The target is a TLDc domain-containing protein from Gammaproteobacteria.

Target sequence: MINGPENYFPEEASYLSFPNVCSKNMCFHLVAMEYVSESNKGMKRLAVFSSDGKYIGVYSGFNELPLKSDGSSLVFPASEYGYLIDFSGGQPPSTVYIDGENFDFEKRP

Starting antibody Fv, with VH and VL each numbered sequentially: VH: EVQLVESGGGLVQPKGSLKLSCAASGFTFSDAWMNWVRQAPGKGLEWVARILNKRNNGATYYADSVKDRFTISRDDSQSMLYLQMNNLKTEDTAMYYCVRELPRATKEDYYKYLDYWGQGTLVTVSA VL: DIQMTQSTSSLSASLGDRVTISCRASQDVNDFLNWYQQKPDGTVKVLIYYVSKLQSGVPSRFSGSGSGTDYSLTISNLEQEDIATYFCQQDQVQGATFGGGTKLEIK

Folding the sequences together gives this model.
């Protein structure tokens, strides 16, 4: 049973870990999560941890979860090309634009 | 039908500046990632800079060798790619290629590669 | 930054031979590994992308393999038109790095 900060990691959810995503000086451990609730939206999340396992924050509300990393970014599926969460700047981007919507990084309080 | 035509090369002194252009046609330019790749005389290929498509907010990336001296930009309304080169050095002497990249990231296929190359424009930096 | 090494800078072979060109990355490139051919006149085209996928119009005698940090391009049944320099290349969003190239000559 995994109970992360503020119940982001329910036991019933599906989890997918990615290899560390790194820029030159920083690496992040990434966990994609999907959980079905009474609402179908907002339950696809990407949790971001430092390489030593400290929770940093989360992106929520995706329509699709990312499927692949190139080592410094995550790629979301799309009909013509993928959208990106690009970590090469050494920090999670504060906002990403995916398929017509903005998704903000919600840092750990 | 795809065409990439570079221009703006020439002879320039060290610490000088030069702006390269690339006119694109035959495809939807705003969907493409665009790159500059260079090749010094008798040497291999060196990636220089990339600008992502409109969908990815035109984000830019640079090789360490040119960072802070070169600026890649695009004009999607005119289908033009640019490279502003400042503080030029003799090691910047090269043929500069405009290169298209059409990344694909569907549920079935995830790849990216440099799929169409222009003929190049020569930049010579000589004292 | 990722470094790409092609340890063989030039290679000589006979028509009909099988040739293998090696490429090593300084770190895992997550299968974003491509191969390009540069002809003597300077024109460049992609041959293989994503390790082993053959670009449209490229003869099936070209193939790619590898994983992690070690990759190879194989040319079977070498033909005169295969005189070229071959480059491997990794592609991350923040940058794309080429190997130094392997010049192939036919005896």
């Amino acid at each position: 049973m995994i109970n992360g900060p503020e119940n982001y990691f329910p036991e019933e959810a599906s989890y997918l870990s990615f290899p560390n995503v790194c820029s030159k000086n920083m690496c992040f451990h990434l966990v994609a999560m999907e959980y079905v609730s009474e609402s179908n939206k907002g339950m696809k999340r990407l949790a971001v941890f430092s390489s030593d396992g400290k929770y940093i924050g989360v992106y929520s509300g995706f329509n699709e979860l990312p499927l692949k990393s190139d080592g410094s970014s995550l790629v979301f599926p799309a009909s013509e090309y993928g959208y990106l969460i690009d970590f090469s700047g050494g920090q999670p981007p504060s906002t990403v634009y995916i398929d017509g919507e903005n998704f903000d990084f919600e840092k750990r309080p | 039908e795809v065409q990439l035509v570079e221009s703006g090369g020439g002879l320039v002194q060290p610490k000088g500046s030069l702006k390269l252009s690339c006119a694109a046609s035959g495809f939807t330019f705003s969907d493409a990632w665009m790159n500059w790749v260079r090749q010094a005389p008798g040497k291999g290929l060196e990636w220089v800079a990339r600008i992502l498509n409109k969908r990815n907010n035109g984000a830019t990336y640079y090789a360490d060798s040119v960072k802070d001296r070169f600026t890649i930009s695009r004009d999607d309304s005119q289908s033009m790619l640019y490279l502003q080169m400042n503080n030029l050095k003799t090691e910047d002497t090269a043929m500069y290629y405009c290169v298209r990249e059409l990344p694909r990231a569907t549920k079935e296929d995830y790849y990216k590669y440099l799929d169409y190359w222009g003929q190049g424009t020569l930049v010579t930096v000589s004292a | 930054d990722i470094q790409m090494t092609q340890s063989t800078s030039s290679l000589s072979a006979s028509l009909g031979d099988r040739v293998t060109i090696s490429c090593r990355a300084s770190q895992d490139v997550n299968d974003f590994l491509n191969w390009y051919q540069q002809k003597p006149d300077g024109t460049v085209k992609v041959l293989i992308y994503y390790v082993s996928k053959l670009q449209s119009g490229v003869p099936s005698r070209f193939s790619g393999s590898g994983s992690g940090t070690d990759y190879s391009l194989t040319i079977s049944n070498l033909e005169q038109e295969d005189i070229a320099t071959y480059f491997c290349q990794q592609d991350q969003v923040q940058g794309a790095t080429f190997g130094g190239g392997t010049k192939l000559e036919i005896k």

All structures and binding effects described here were predicted from computer-built interfaces, and none was measured.

The first step was VH Ala32→Tyr, in CDR-H1, where the alanine had no steady contact with the target. The modelled interaction got stronger, and this design became the parent. The tyrosine hydrogen-bonded to target Tyr81, while VH Asn56 and Ala105 gained backbone bonds to target Leu84 and Glu80. Some contacts elsewhere were lost, but the longer side chain probably helped by reaching a target loop that alanine could not.

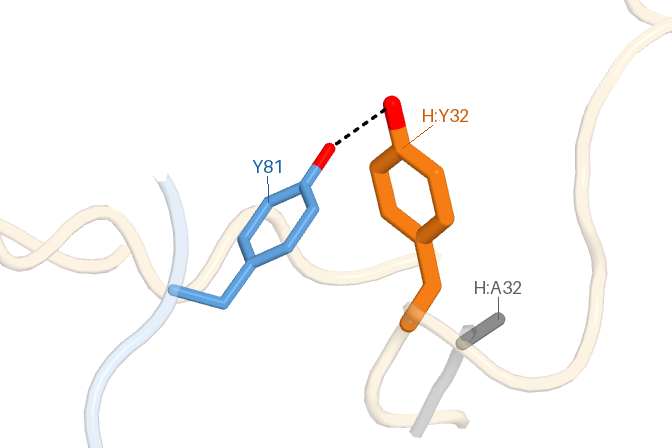
VH Ala32→Tyr beside target Tyr81, with the old side chain in gray, the new one in orange and the target in blue. The close-ups each come from a single predicted structure, whose polar contacts are dashed; a bond that most other predictions lack is treated as absent in the text.

Next came VH Arg55→Thr in CDR-H2. The arginine had lain against target Tyr81 and Tyr83 and hydrogen-bonded to the Tyr81 backbone. The variant was predicted to bind more weakly. Threonine kept only the Tyr83 contact, apparently being too short to span both tyrosines.

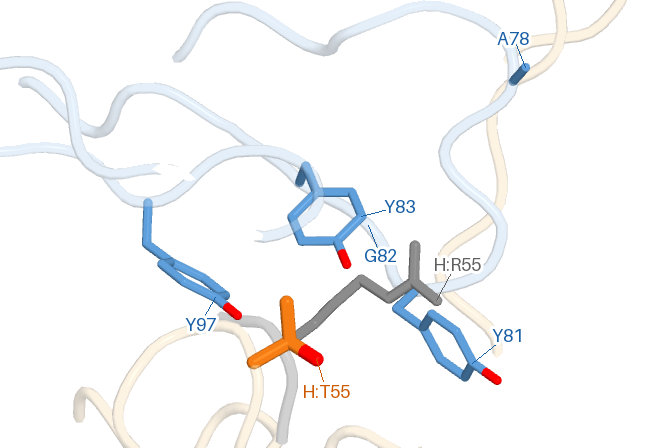
VH Arg55→Thr with target Ala78, Tyr81, Gly82, Tyr83 and Tyr97.

VH Pro103→Thr replaced a CDR-H3 proline that rested against target Tyr81. Predicted binding became much weaker, and the complex could not be modelled reliably. That left no contacts to interpret, though a side chain branching so near the backbone may have fitted this part of the loop poorly.

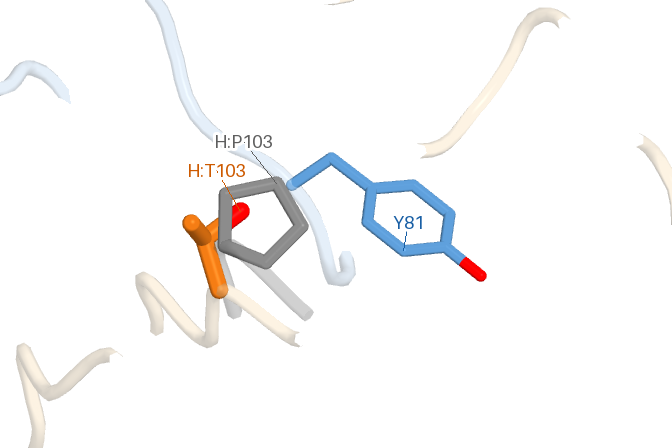
VH Pro103→Thr beside target Tyr81.

In CDR-H1, VH Trp33→Leu changed a residue that sat against Leu84 on a target strand. The modelled interaction weakened sharply, with no dependable binding arrangement. Leucine is also hydrophobic, so the size and flat shape of the tryptophan ring probably mattered.

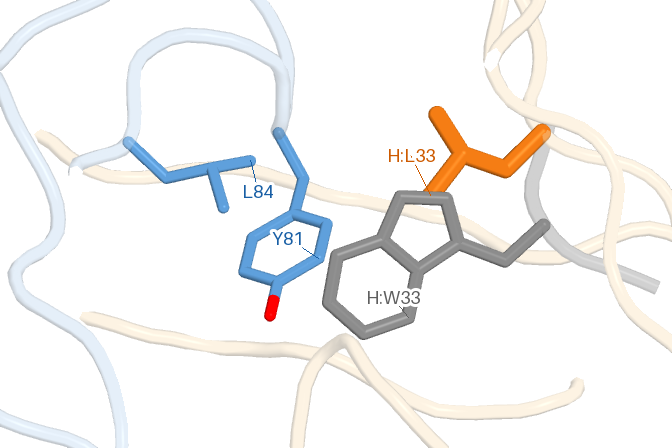
VH Trp33→Leu with target Tyr81 and Leu84.

The following step combined VH Trp33→Leu/Lys107→Tyr. Besides the tryptophan's contact with target Leu84, this involved a CDR-H3 lysine that touched target Pro77 and formed a salt bridge with Glu64. The pair was predicted to bind far more weakly than the parent, and its placement was uncertain. Since Trp33→Leu had done the same alone, the step showed only that Tyr107 did not rescue it.

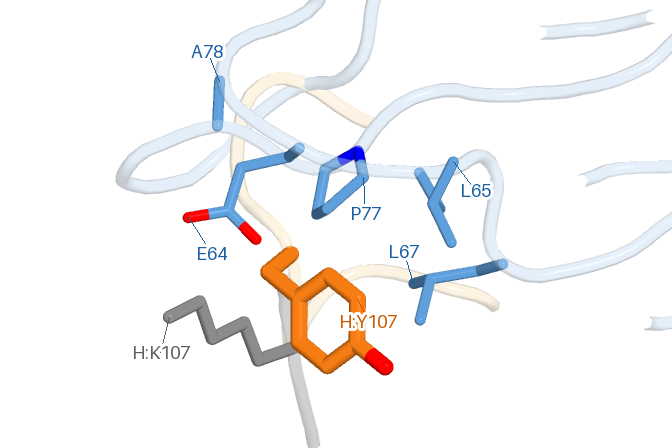
VH Lys107→Tyr, laid onto the parent's pose, with target Glu64, Leu65, Leu67, Pro77 and Ala78.

VH Pro103→Ile returned to the proline beside target Tyr81. The modelled interaction got weaker, though less severely than with threonine. Isoleucine only grazed Tyr81, so its hydrophobic bulk brought little new contact. Both replacements branch at the β-carbon, which may have been awkward here.

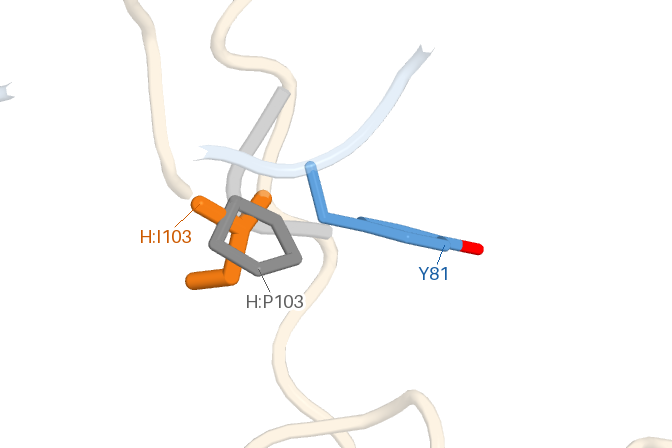
VH Pro103→Ile beside target Tyr81.

Two CDR-H3 residues changed together in VH Lys107→Ile/Tyr110→Arg. The lysine had paired with target Glu64 and touched Pro77, and the tyrosine had lain against target Lys68 and Val75. Predicted binding fell steeply, and no trustworthy complex emerged. Losing the salt bridge and putting a positive charge near Lys68 were both plausible causes, but the step could not separate them.

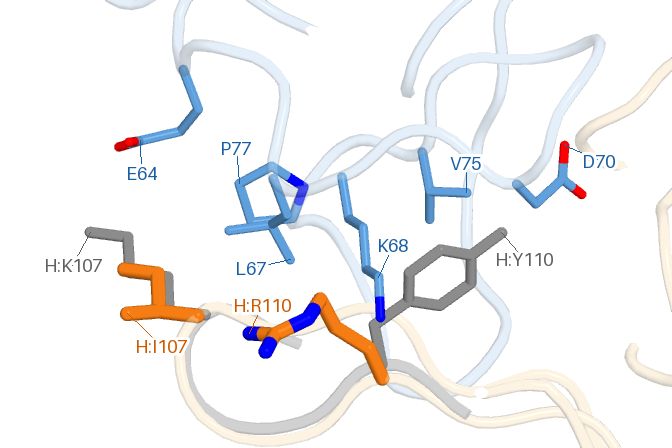
VH Lys107→Ile/Tyr110→Arg with target Glu64, Leu67, Lys68, Asp70, Val75 and Pro77.

VH Asp31→Val altered a CDR-H1 residue in contact with target Tyr81. This design was predicted to bind more weakly. Valine still touched Tyr81, but the neighbouring VH Tyr32 lost its hydrogen bond to that residue. The polar aspartate may have supported the local arrangement better than a nonpolar side chain did.

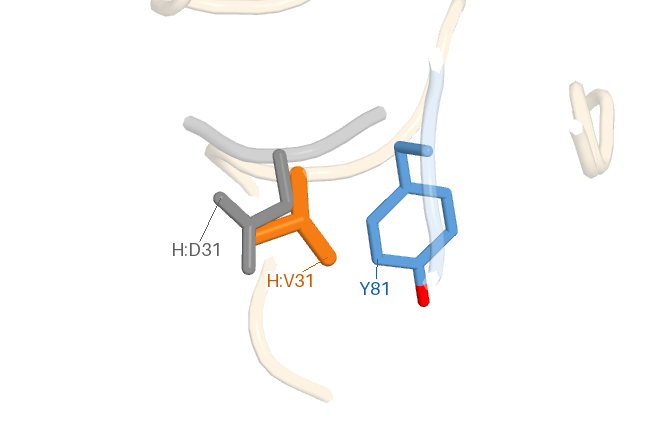
VH Asp31→Val beside target Tyr81.

With VH Pro103→Glu, the proline against target Tyr81 gave way to an acidic residue. The variant was predicted to bind more tightly and became the parent. Glutamate hydrogen-bonded to the backbone of target Gly82, and VH Arg104 and Tyr110 gained contacts with target Glu80 and Leu67. Longer than threonine or isoleucine and unbranched at the β-carbon, it could probably reach a backbone partner that they could not. The bond from VH Tyr32 to Tyr81 was among the losses, so that bond was evidently not essential.

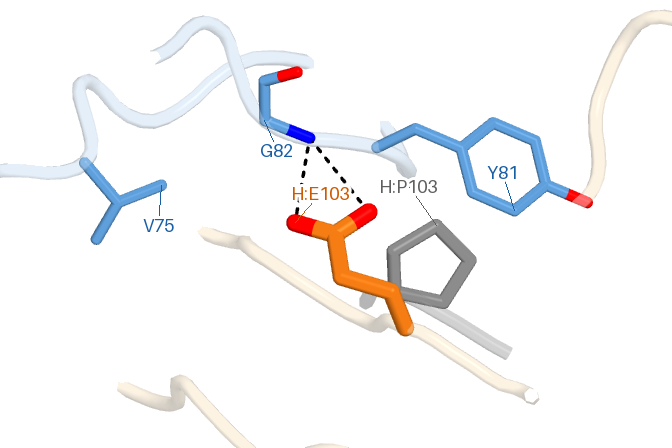
VH Pro103→Glu with target Val75, Tyr81 and Gly82.

In CDR-L1, the next step was VL Asn30→Asp/Phe32→Tyr. The asparagine had touched target Pro19 and Asp70 and bonded to the Asp70 backbone, while the phenylalanine had rested on target Lys68 and Asp70. The modelled interaction strengthened, and both edits were carried forward. VL Asp30 made no steady contact, but VL Tyr32 kept the ring contacts and added a hydrogen bond to the target Ser69 backbone. VH Tyr110 also gained a bond to Asp70, while VL Gln92 lost its hold there. The added hydroxyl was a plausible contributor, although neither edit was tried alone.

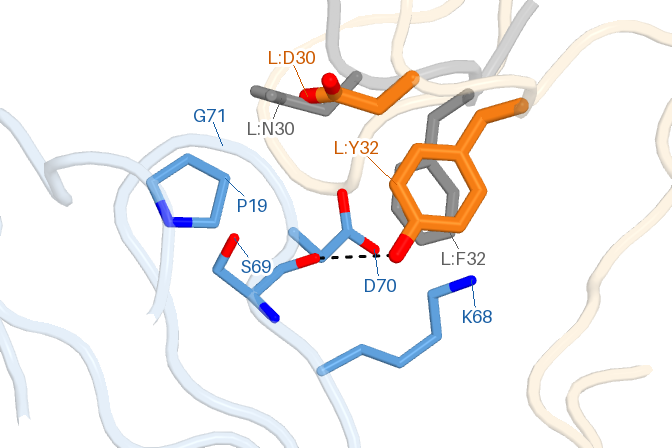
VL Asn30→Asp/Phe32→Tyr with target Pro19, Lys68, Ser69, Asp70 and Gly71.

VH Arg104→Ala shortened a CDR-H3 side chain that lay along target Glu80 and formed a salt bridge with it. Weaker binding was predicted. Alanine scarcely reached Glu80, and VH Arg55 lost its bond to the target Tyr81 backbone. The charge pair had probably helped hold this target loop against the antibody.

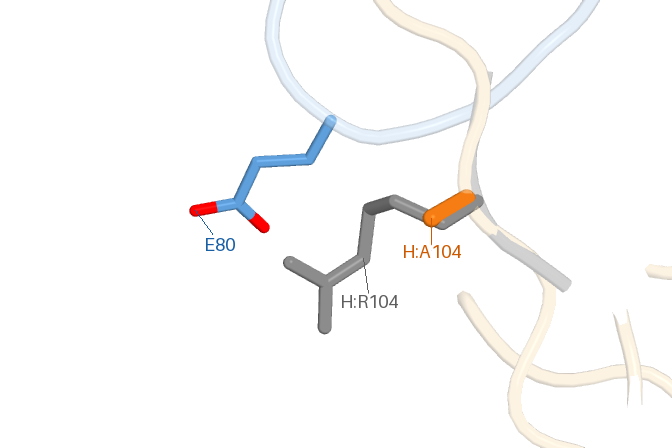
VH Arg104→Ala beside target Glu80.

In CDR-L3, VL Gln94→Asn trimmed a residue touching target Gly71. Predicted binding was essentially unchanged, and the parent was retained. Asparagine only brushed target Gly71 and Ser72, suggesting that the glutamine's contact had contributed little.

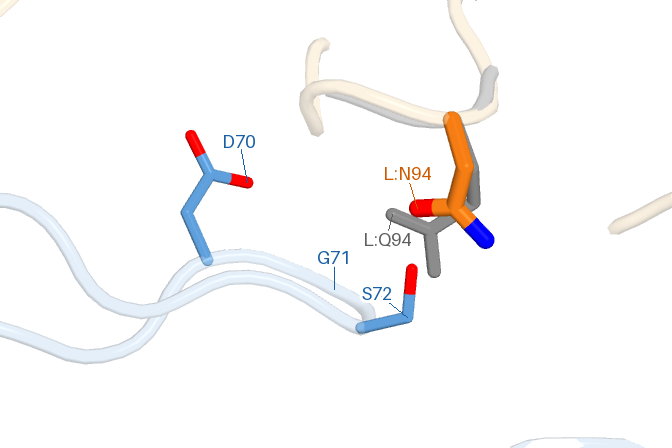
VL Gln94→Asn with target Asp70, Gly71 and Ser72.

VL Gln94→Arg put a longer, charged side chain at the same position by target Gly71. The modelled interaction got much weaker. Arginine hydrogen-bonded to target Ser88, but VH framework residue Tyr61 lost its bond to target Asp86. A position that tolerated a smaller amide may have been unable to take this bulk or charge without disturbing nearby contacts.

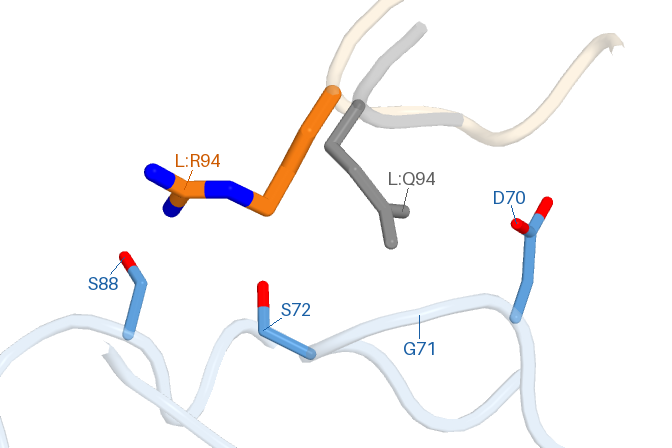
VL Gln94→Arg with target Asp70, Gly71, Ser72 and Ser88.

VH Tyr110→His exchanged the CDR-H3 ring that lay across target Lys68, Asp70 and Val75 and hydrogen-bonded to Asp70. The result was predicted to bind more weakly. Histidine touched the same residues but lacked the hydrogen bond, and VH Lys107 lost some contact with target Glu64. Tyrosine's longer reach and hydroxyl probably suited this patch better.

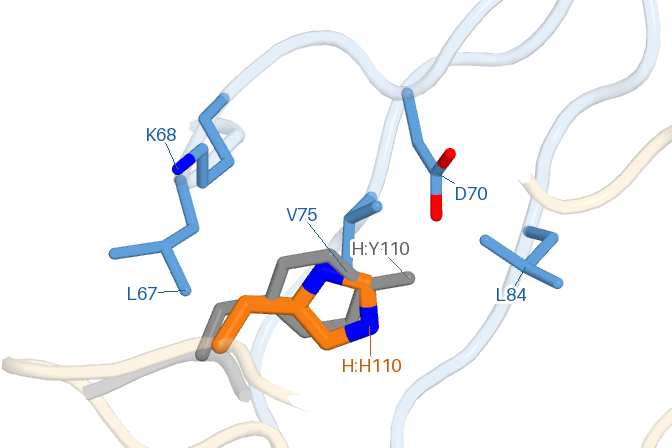
VH Tyr110→His with target Leu67, Lys68, Asp70, Val75 and Leu84.

VH Ala105→Met/VL Tyr32→Trp enlarged a residue in each chain. The CDR-H3 alanine had made backbone-to-backbone hydrogen bonds with target Ala78 and Glu80, and the tyrosine had covered target Lys68 and Asp70 while bonding to the Ser69 backbone. The modelled interaction became far weaker. Tryptophan preserved the tyrosine's contacts, whereas methionine met target Leu67, Pro77 and Gly82 without the alanine's backbone bonds. VH Asn56 and Glu103 also lost their bonds to Gly82, and Arg55 switched to it from Tyr81. This suggested that methionine had crowded the loop, though the edits were not separated.

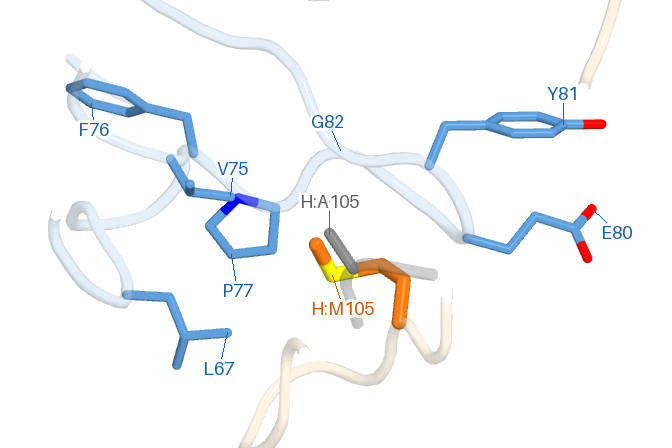
VH Ala105→Met with target Leu67, Val75, Phe76, Pro77, Glu80, Tyr81 and Gly82.

The best design overall carried VH Ala32→Tyr/Pro103→Glu and VL Asn30→Asp/Phe32→Tyr. It was predicted to bind far more tightly than the starting Fv, with a confidently modelled interface.

Final sequence: VH: EVQLVESGGGLVQPKGSLKLSCAASGFTFSDYWMNWVRQAPGKGLEWVARILNKRNNGATYYADSVKDRFTISRDDSQSMLYLQMNNLKTEDTAMYYCVRELERATKEDYYKYLDYWGQGTLVTVSA VL: DIQMTQSTSSLSASLGDRVTISCRASQDVDDYLNWYQQKPDGTVKVLIYYVSKLQSGVPSRFSGSGSGTDYSLTISNLEQEDIATYFCQQDQVQGATFGGGTKLEIK

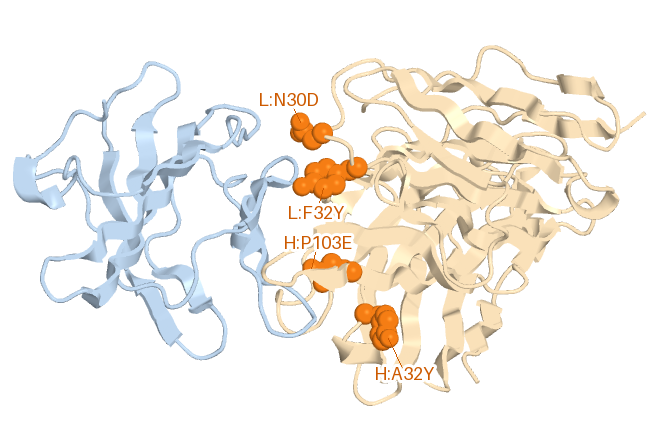
The whole final complex, with the target in pale blue, the binder in pale orange and side chains that differ from the start as orange spheres.

The predictions favored a binder that held two neighbouring parts of this target. Along the Ala78–Gly82 loop and the following strand, they favored hydrogen bonds to the target backbone from VH Arg55, Asn56, Glu103 and Ala105, with Arg104 pairing with target Glu80 and the large Trp33 ring against target Leu84. Tyrosine was preferred to alanine at VH 32, and aspartate to valine at VH 31. On the target's Lys68–Asp70 strand, the favored design used rings that also donate hydrogen bonds, at VH Tyr110 and VL Tyr32. VH Lys107 and Lys112 added salt bridges to target Glu64 and Asp70, and VH Tyr61 bonded to target Asp86, though none of these three was changed alone.

The predictions argued against shrinking VH Trp33, Arg55, Arg104 or Tyr110, against β-branched residues at VH 103, and against arginine at VL 94, where either amide served. More tentatively, they favored keeping VH 105 small so that its backbone could lie close to the target's.